# A nanobody against an SCP domain-containing protein

The target was an SCP domain-containing protein: MLALVNQERSKVGCSPLTTSAPLTSLAQNFSEDMAARGFFDHTDPDGDTPWDRAAQAGVQGLAAENIARGQADAQAVMDGWMNSEGHRANILNCDYKTIGIGVHEGSGGPWWTQNFGF

The starting nanobody, numbered sequentially along its chain: EVQLVESGGGVVQPGRSLRLSCAASGFTLSKYFMHWVRQAPGKGLEWIGNIGRKGYTSYNPSLKSLVTISRDDSTNTLYLQMNSLRAEDTAIYYCARHGDYGQGVLTLFDLMDYWGKGTLVTVSS

This is the structural model for those sequences.
Amino acid sequence: MLALVNQERSKVGCSPLTTSAPLTSLAQNFSEDMAARGFFDHTDPDGDTPWDRAAQAGVQGLAAENIARGQADAQAVMDGWMNSEGHRANILNCDYKTIGIGVHEGSGGPWWTQNFGF
Amino acid sequence: EVQLVESGGGVVQPGRSLRLSCAASGFTLSKYFMHWVRQAPGKGLEWIGNIGRKGYTSYNPSLKSLVTISRDDSTNTLYLQMNSLRAEDTAIYYCARHGDYGQGVLTLFDLMDYWGKGTLVTVSS
Repeated sequence: MLALVNQERSKVGCSPLTTSAPLTSLAQNFSEDMAARGFFDHTDPDGDTPWDRAAQAGVQGLAAENIARGQADAQAVMDGWMNSEGHRANILNCDYKTIGIGVHEGSGGPWWTQNFGF
Repeated sequence: EVQLVESGGGVVQPGRSLRLSCAASGFTLSKYFMHWVRQAPGKGLEWIGNIGRKGYTSYNPSLKSLVTISRDDSTNTLYLQMNSLRAEDTAIYYCARHGDYGQGVLTLFDLMDYWGKGTLVTVSS
């Protein structure tokens, strides 16, 4: 996933993203929660947005979130995101420096989350 | 009506400190994530940090050692403390309210529903 993201970013002259352990934990926990509670939305059933969840976890600098469900591998997910103007804009935003990626293999999935950081 | 009014900008010498204020009206600050954002001349927006509903703060890692965000709920006022100012800190500084959005792609700047007009900080000798 990270290699695919950075390939697309290099095409537009953006710096490569580096992995952030806090953002990765945030993303992984969210992919698991979407599966466990059966929802697909940036806002969870508690009414918490990605920024609410970041605050609860003590995560600094959250800039954006992309989610996807059902794609079997990273290439399929990237194809879907890059064909979506909004998701593509997050991937290609040169102001972002870090990324966390979460994938959960479960019923109704796989469940994919990208969290971007400044 | 919702309003955000920044103040405390001006010309300041390098190495000095400055505290900006953002007076909010028409809503209660502590019910929203509140953000500080700046824009240097000829540059895009740069997120500085936020303070959440329970007072938790989060900062742009590149600025974390230089800035502190706080809030006074009794006066409904947001603050940005900036230390050891440098010429590259010259910018218009905005406060912004984190709104609620429905479904869709979530980026931080797209979630800000009200912005102040900004206050100019010029760091020069």

All structures and binding outcomes described here were predicted by computer rather than measured.

## CDR2 and the middle of CDR3

The first design combined R53A and Y56R in the binder's CDR2 with T107V in CDR3. The starting nanobody had no reliable placement on the target, so the old residues' contacts were unknown. For this variant, the interface was predicted to bind worse. It could not be placed either, leaving the decline unexplained. The starting sequence remained the template, the best design so far.

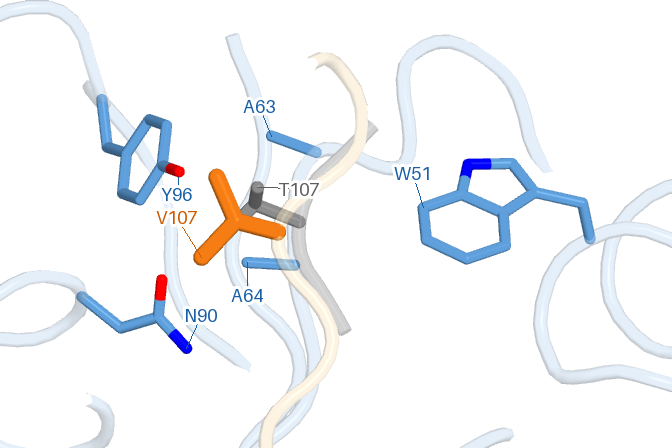
T107V near target Trp51, Ala63 and Tyr96, with the old side chain gray, the new one orange and target residues blue. Throughout, dashed lines are the polar contacts of just the one model drawn; the text counts only contacts that most of the models share.

V105G removed a CDR3 side chain whose partners were likewise unknown. It seemed to leave predicted affinity lower. No dependable pose emerged to show why, and Val105 stayed.

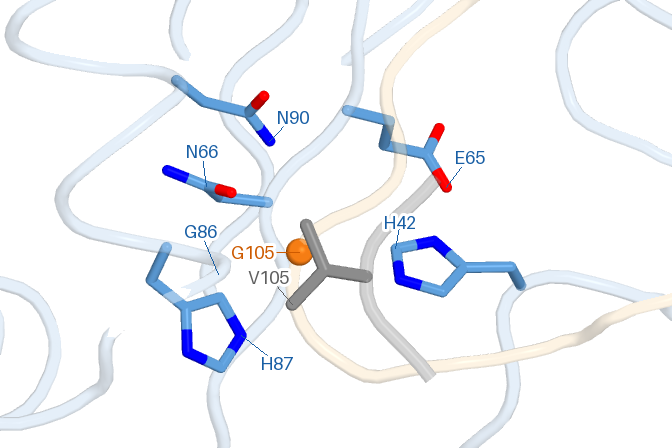
V105G with target His42, Gly86, His87 and Asn90.

T107S took a methyl group from Thr107, which also had no assignable contacts. The modelled affinity exceeded that of the template, and Ser107 was carried forward. The nanobody now had a defined position, with Ser107 brushing target Trp51, Ala63, Ala64, Asn90 and Tyr96. A small, unbranched side chain may have fitted more easily among them.

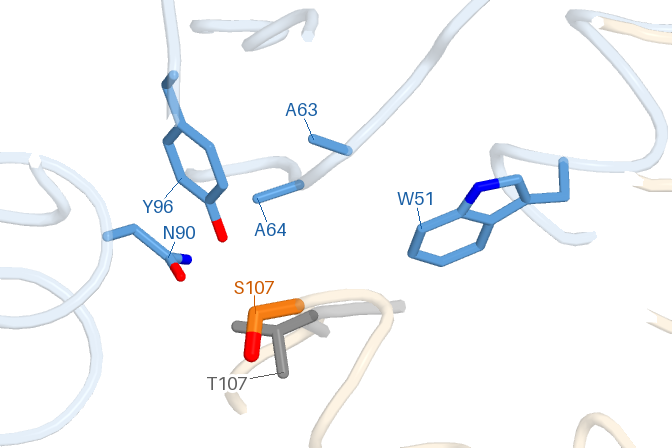
T107S among target Trp51, Ala63, Ala64, Asn90 and Tyr96.

Q103G, V105G and L108I came together in CDR3. Gln103 had no lasting partner, Val105 rested on target Gly86, and Leu108 lay against target Trp51, Ala63 and Phe118, pairing its backbone with that of Ala63. This variant was expected to bind worse and was dropped. Its placement became uncertain, perhaps because two more glycines loosened the loop or isoleucine fitted less well.

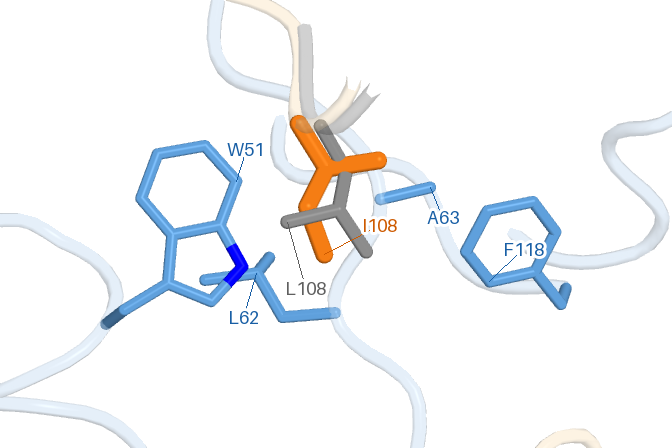
L108I beside target Trp51, Ala63 and Phe118.

The next design changed CDR3 with H98Q, Y101V and V105G. His98 had touched target Trp51 and Val105 target Gly86, while Tyr101 had no consistent contact. Per the model, the combination probably enhanced recognition greatly, and it became the template. Gln98 still met Trp51, Val101 reached target Thr49, and the Gly105 backbone hydrogen-bonded to target His87. Binder Ser107 gained a hydrogen bond to target Tyr96, while binder Thr57 lost its backbone bond to target Gln60. Smaller residues may have let the loop settle closer. No single substitution could take the credit, and V105G alone had been unfavorable earlier, so any benefit from it apparently depended on its neighbors.

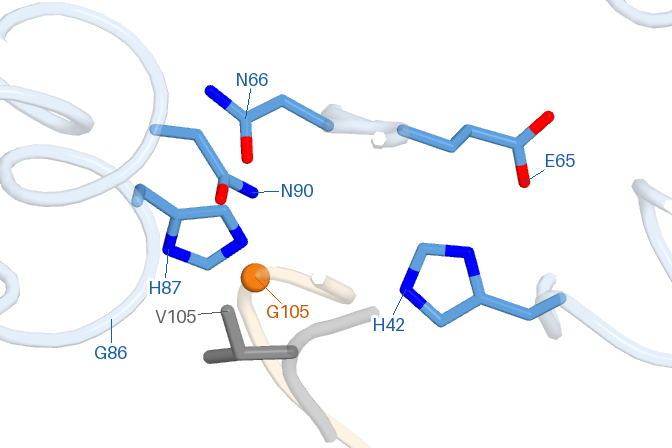
V105G near target Glu65, Gly86 and His87.

## CDR3 and the neighboring loops

Y56R, V101Y and G105A altered residues that touched target Ala55, Thr49 and His87, respectively. For this variant, the interface was computed to bind far worse, and the template stood. No trustworthy pose remained. Added bulk at binder positions 101 and 105 may have unseated CDR3, though the new charge in CDR2 could also have contributed.

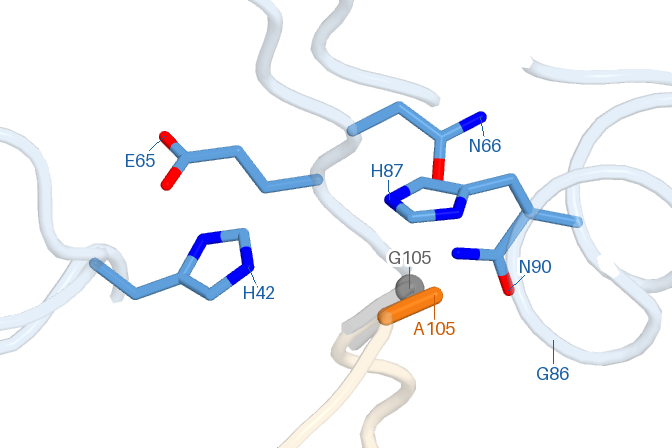
G105A with target Gly86, His87 and Asn90.

F33E in CDR1 was joined by G102N and S107V in CDR3. Phe33 had covered target Trp51, Asp52 and Ala55, Gly102 had grazed target His42, and Ser107 had bonded to target Tyr96. The three appeared to leave predicted affinity much lower and were discarded. The binder could no longer be placed with confidence. Plausibly, glutamate was repelled by Asp52, while valine lacked the hydroxyl needed to bond with Tyr96.

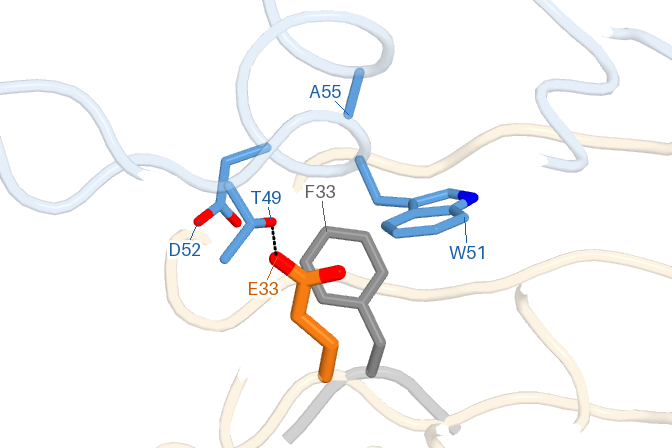
F33E beside target Trp51, Asp52 and Ala55.

G105R, L106V and F109L followed in CDR3. Gly105 had bonded to target His87, and Phe109 had leaned on target Phe118. Leu106 had nestled against target His42, Pro50 and Trp51, its backbone bonding to target Glu65 and Asn90. The computed affinity trailed far behind that of the template, which was retained. Arg105 touched target Gly86 instead of bonding to His87, Val106 lost Pro50 and Asn90, and Leu109 found no regular partner. The two shorter side chains probably filled their sites less well, and arginine may have shifted the backbone. The return of binder Thr57's bond to target Gln60 evidently did not compensate.

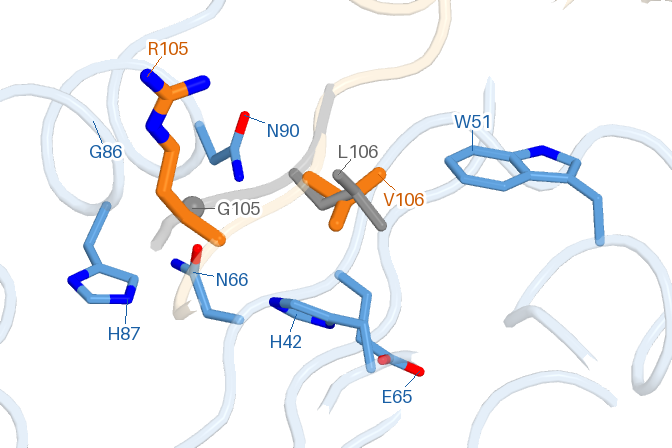
L106V and G105R with target His42, Trp51, Glu65 and Gly86.

G105N alone replaced the glycine whose backbone bonded to target His87. This variant was predicted to bind far worse, so Gly105 stayed. Asn105 lay against target Gly86, and the binder lost the His87 bond along with those from Leu106 to target Asn90 and Ser107 to target Tyr96, although Thr57 regained its bond. Valine, arginine and asparagine had now all met Gly86, suggesting that in this pose a side chain at binder position 105 held the loop away from the surface.

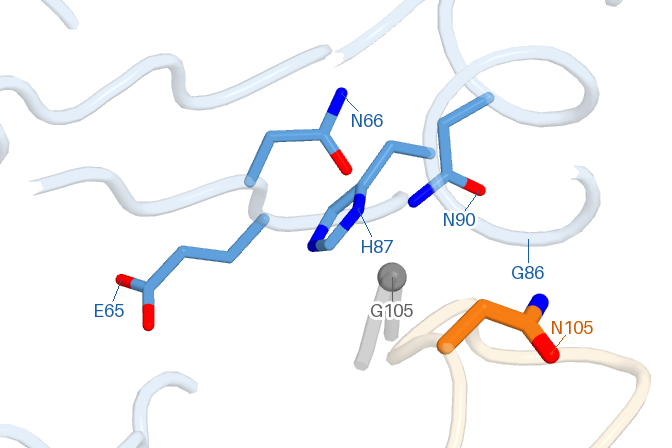
G105N near target Gly86, His87 and Asn90.

## Around target Trp51 and Asp52

L111A shortened a CDR3 leucine that lay against target Trp51. Per the model, it probably impaired recognition, and it was not kept. Ala111 made no persistent contact, and binder Ser107 lost its bond to target Tyr96. Leucine likely both covered part of the broad tryptophan ring and braced the loop.

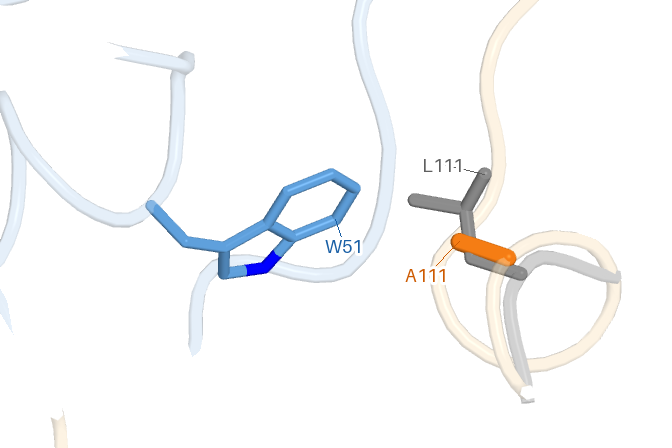
L111A beside target Trp51.

F33W, V101I and L108I each exchanged one hydrophobic residue for another. On the target, Phe33 had contacted Trp51, Asp52 and Ala55; Val101 had met Thr49; and Leu108 had engaged Trp51, Ala63 and Phe118. For this variant, the modelled interface bound far worse, leaving the template unchanged. Yet all those contacts survived, Trp33 added a hydrogen bond to Asp52, and Ile101 reached Trp51. The contacts did not explain the result, a reminder that more of them need not mean a better fit.

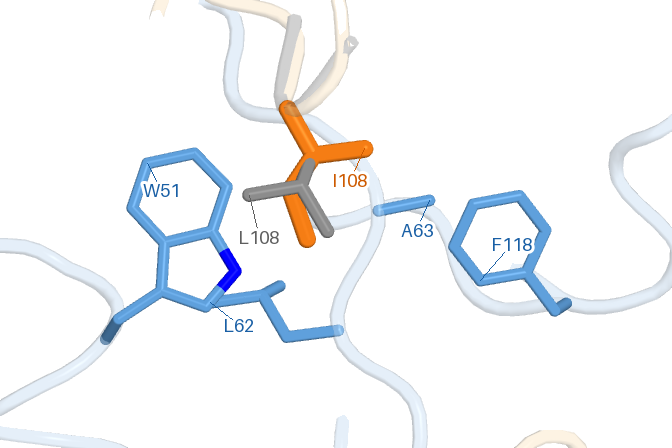
L108I with target Trp51, Leu62, Ala63 and Phe118.

R53F replaced the CDR2 arginine that formed a salt bridge with target Asp52. It seemed to leave computed affinity much lower, and Arg53 was retained. The variant had no dependable placement. Phenylalanine offers no positive charge to a carboxylate, so the substitution probably removed an electrostatic anchor.

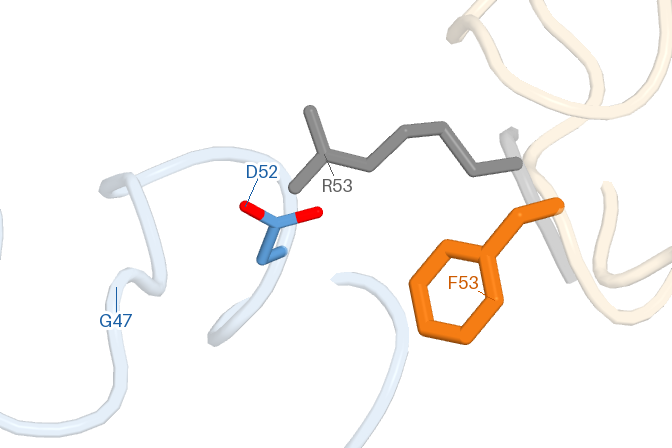
R53F near target Gly47 and Asp52.

F33L, Q98D and L106Y changed three binder residues that all touched target Trp51, with Leu106 also meeting target His42 and Pro50. The expected affinity fell far below that of the template, and none was adopted. Without a credible pose, the cause was uncertain. Losing a ring at position 33, putting a charge beside the tryptophan and crowding the leucine's site were all candidates.

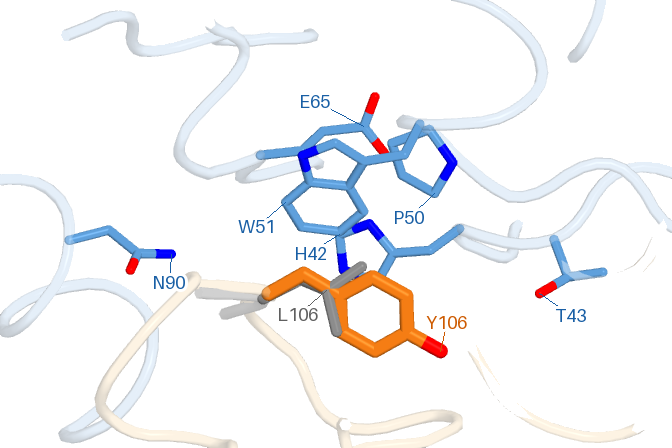
L106Y among target His42, Pro50, Trp51 and Glu65.

## The CDR3 glycine stretch

G104Y put a large ring on a CDR3 residue whose backbone hydrogen-bonded to target His42. The prediction was much weaker binding, so Gly104 stayed. Tyr104 kept that bond, but binder Gly105, Ser107 and Phe109 lost their respective interactions with target His87, Tyr96 and Phe118. Glycine permits backbone angles that other residues resist, and it may have let the following stretch lie properly against the target.

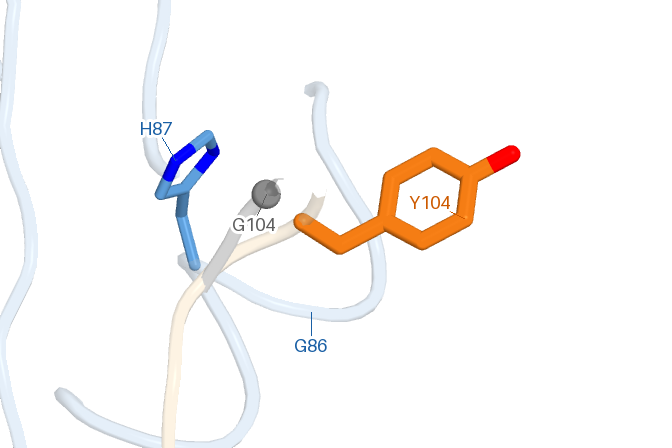
G104Y with target Gly86 and His87.

## CDR2 beside target Ala55

Y56F removed the hydroxyl from a CDR2 tyrosine that rested on target Ala55. Per the model, it probably left recognition about the same, and the template kept Tyr56. Phe56 still met Ala55 and also touched target Gly58. The ring apparently supplied the contact, with little help from the hydroxyl.

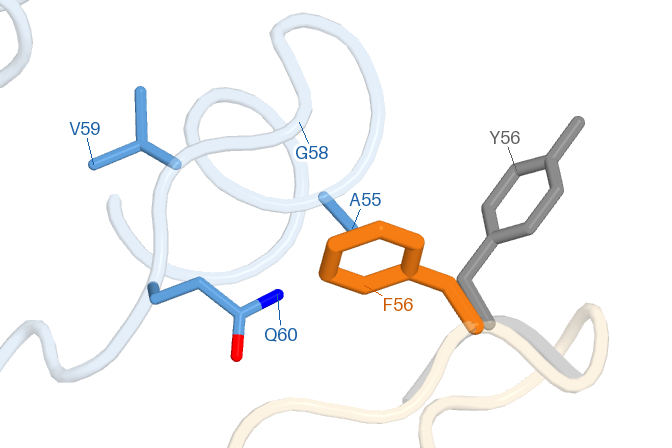
Y56F beside target Ala55, Gly58 and Gln60.

G52S added a small side chain in CDR2, where Gly52 had no stable target contact. For this variant, the interface was predicted to bind better, and it became the template. Ser52 only skimmed target Ala55, which hardly explained the gain. It may have filled a small gap or steadied the loop.

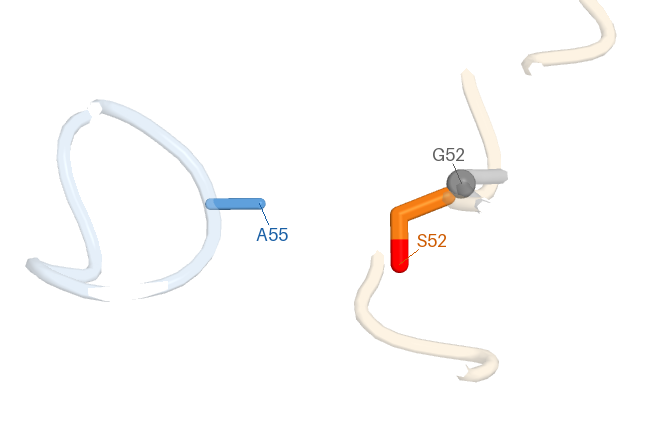
G52S next to target Ala55.

## CDR3 along the target strand

V101L, G104N and L108F enlarged three CDR3 residues. Val101 had touched target Thr49, Gly104 had bonded to target His42, and Leu108 had sat against target Trp51, Ala63 and Phe118. Together they appeared to leave modelled affinity far lower and were set aside. No reliable pose was found. Losing Gly104 was a plausible cause given G104Y, but crowding at either other position was also possible.

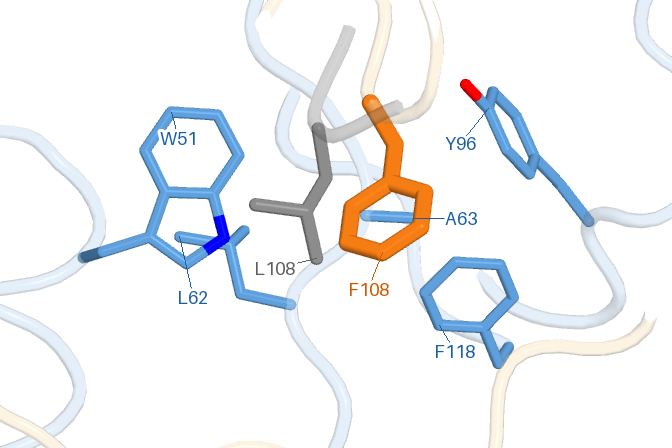
L108F among target Trp51, Ala63, Tyr96 and Phe118.

L106F replaced the leucine that fitted against target His42, Pro50 and Trp51 and bonded through its backbone to target Glu65 and Asn90. Its predicted affinity trailed the template's by a wide margin, so Leu106 stayed. Phe106 kept both backbone bonds but lost Pro50. Binder Val101 gained contact with target His42, while Ser107 lost its bond to target Tyr96 and Phe109 came off target Phe118. The rigid ring probably suited this site poorly and displaced the adjoining loop.

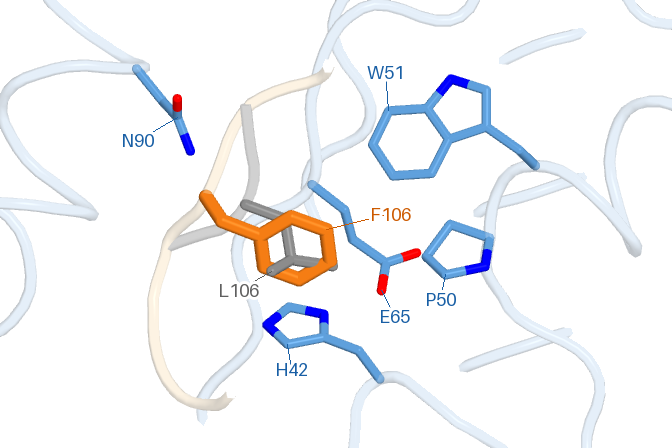
L106F with target His42, Pro50, Trp51, Glu65 and Asn90.

## The whole interface

The best design carried G52S, H98Q, Y101V, V105G and T107S. It had a confidently modelled interface and was predicted to bind far better than the start.

Its sequence: EVQLVESGGGVVQPGRSLRLSCAASGFTLSKYFMHWVRQAPGKGLEWIGNISRKGYTSYNPSLKSLVTISRDDSTNTLYLQMNSLRAEDTAIYYCARQGDVGQGGLSLFDLMDYWGKGTLVTVSS

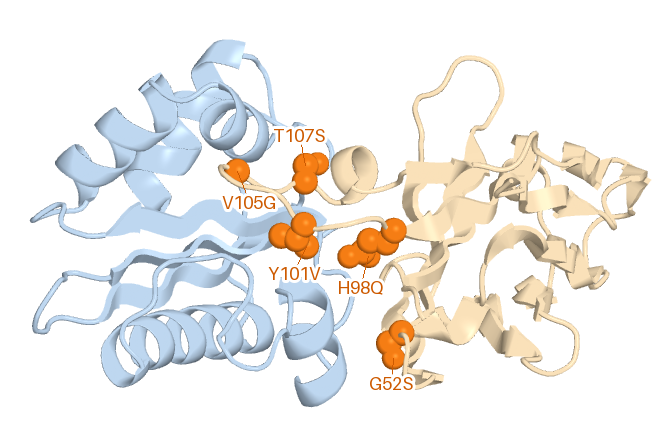
The whole final complex, with the target pale blue, the binder pale orange and side chains that differ from the start as orange spheres.

The predictions favored a binder that surrounded target Trp51 with hydrophobic side chains: phenylalanine at 33 and leucines at 106, 108 and 111. Leu106 and Leu108 also paired their backbones with the target strand at Glu65 and Ala63, while binder Val101 and Phe109 covered target Thr49 and Phe118. Between these anchors, small residues were preferred, with glycines at 104 and 105 bonding to target His42 and His87, and serine at 107 to target Tyr96.

In CDR2, they favored serine at 52, a positive arginine at 53 facing target Asp52, and either tyrosine or phenylalanine at 56. Binder Ser58, Tyr59 and framework Trp47 added contacts around target Gln60, Gly61 and Phe118 but were never varied.

The predictions argued against removing the charge at binder position 53, shortening Leu111, putting a ring at 106, or adding bulk at 104 or 105 in this loop.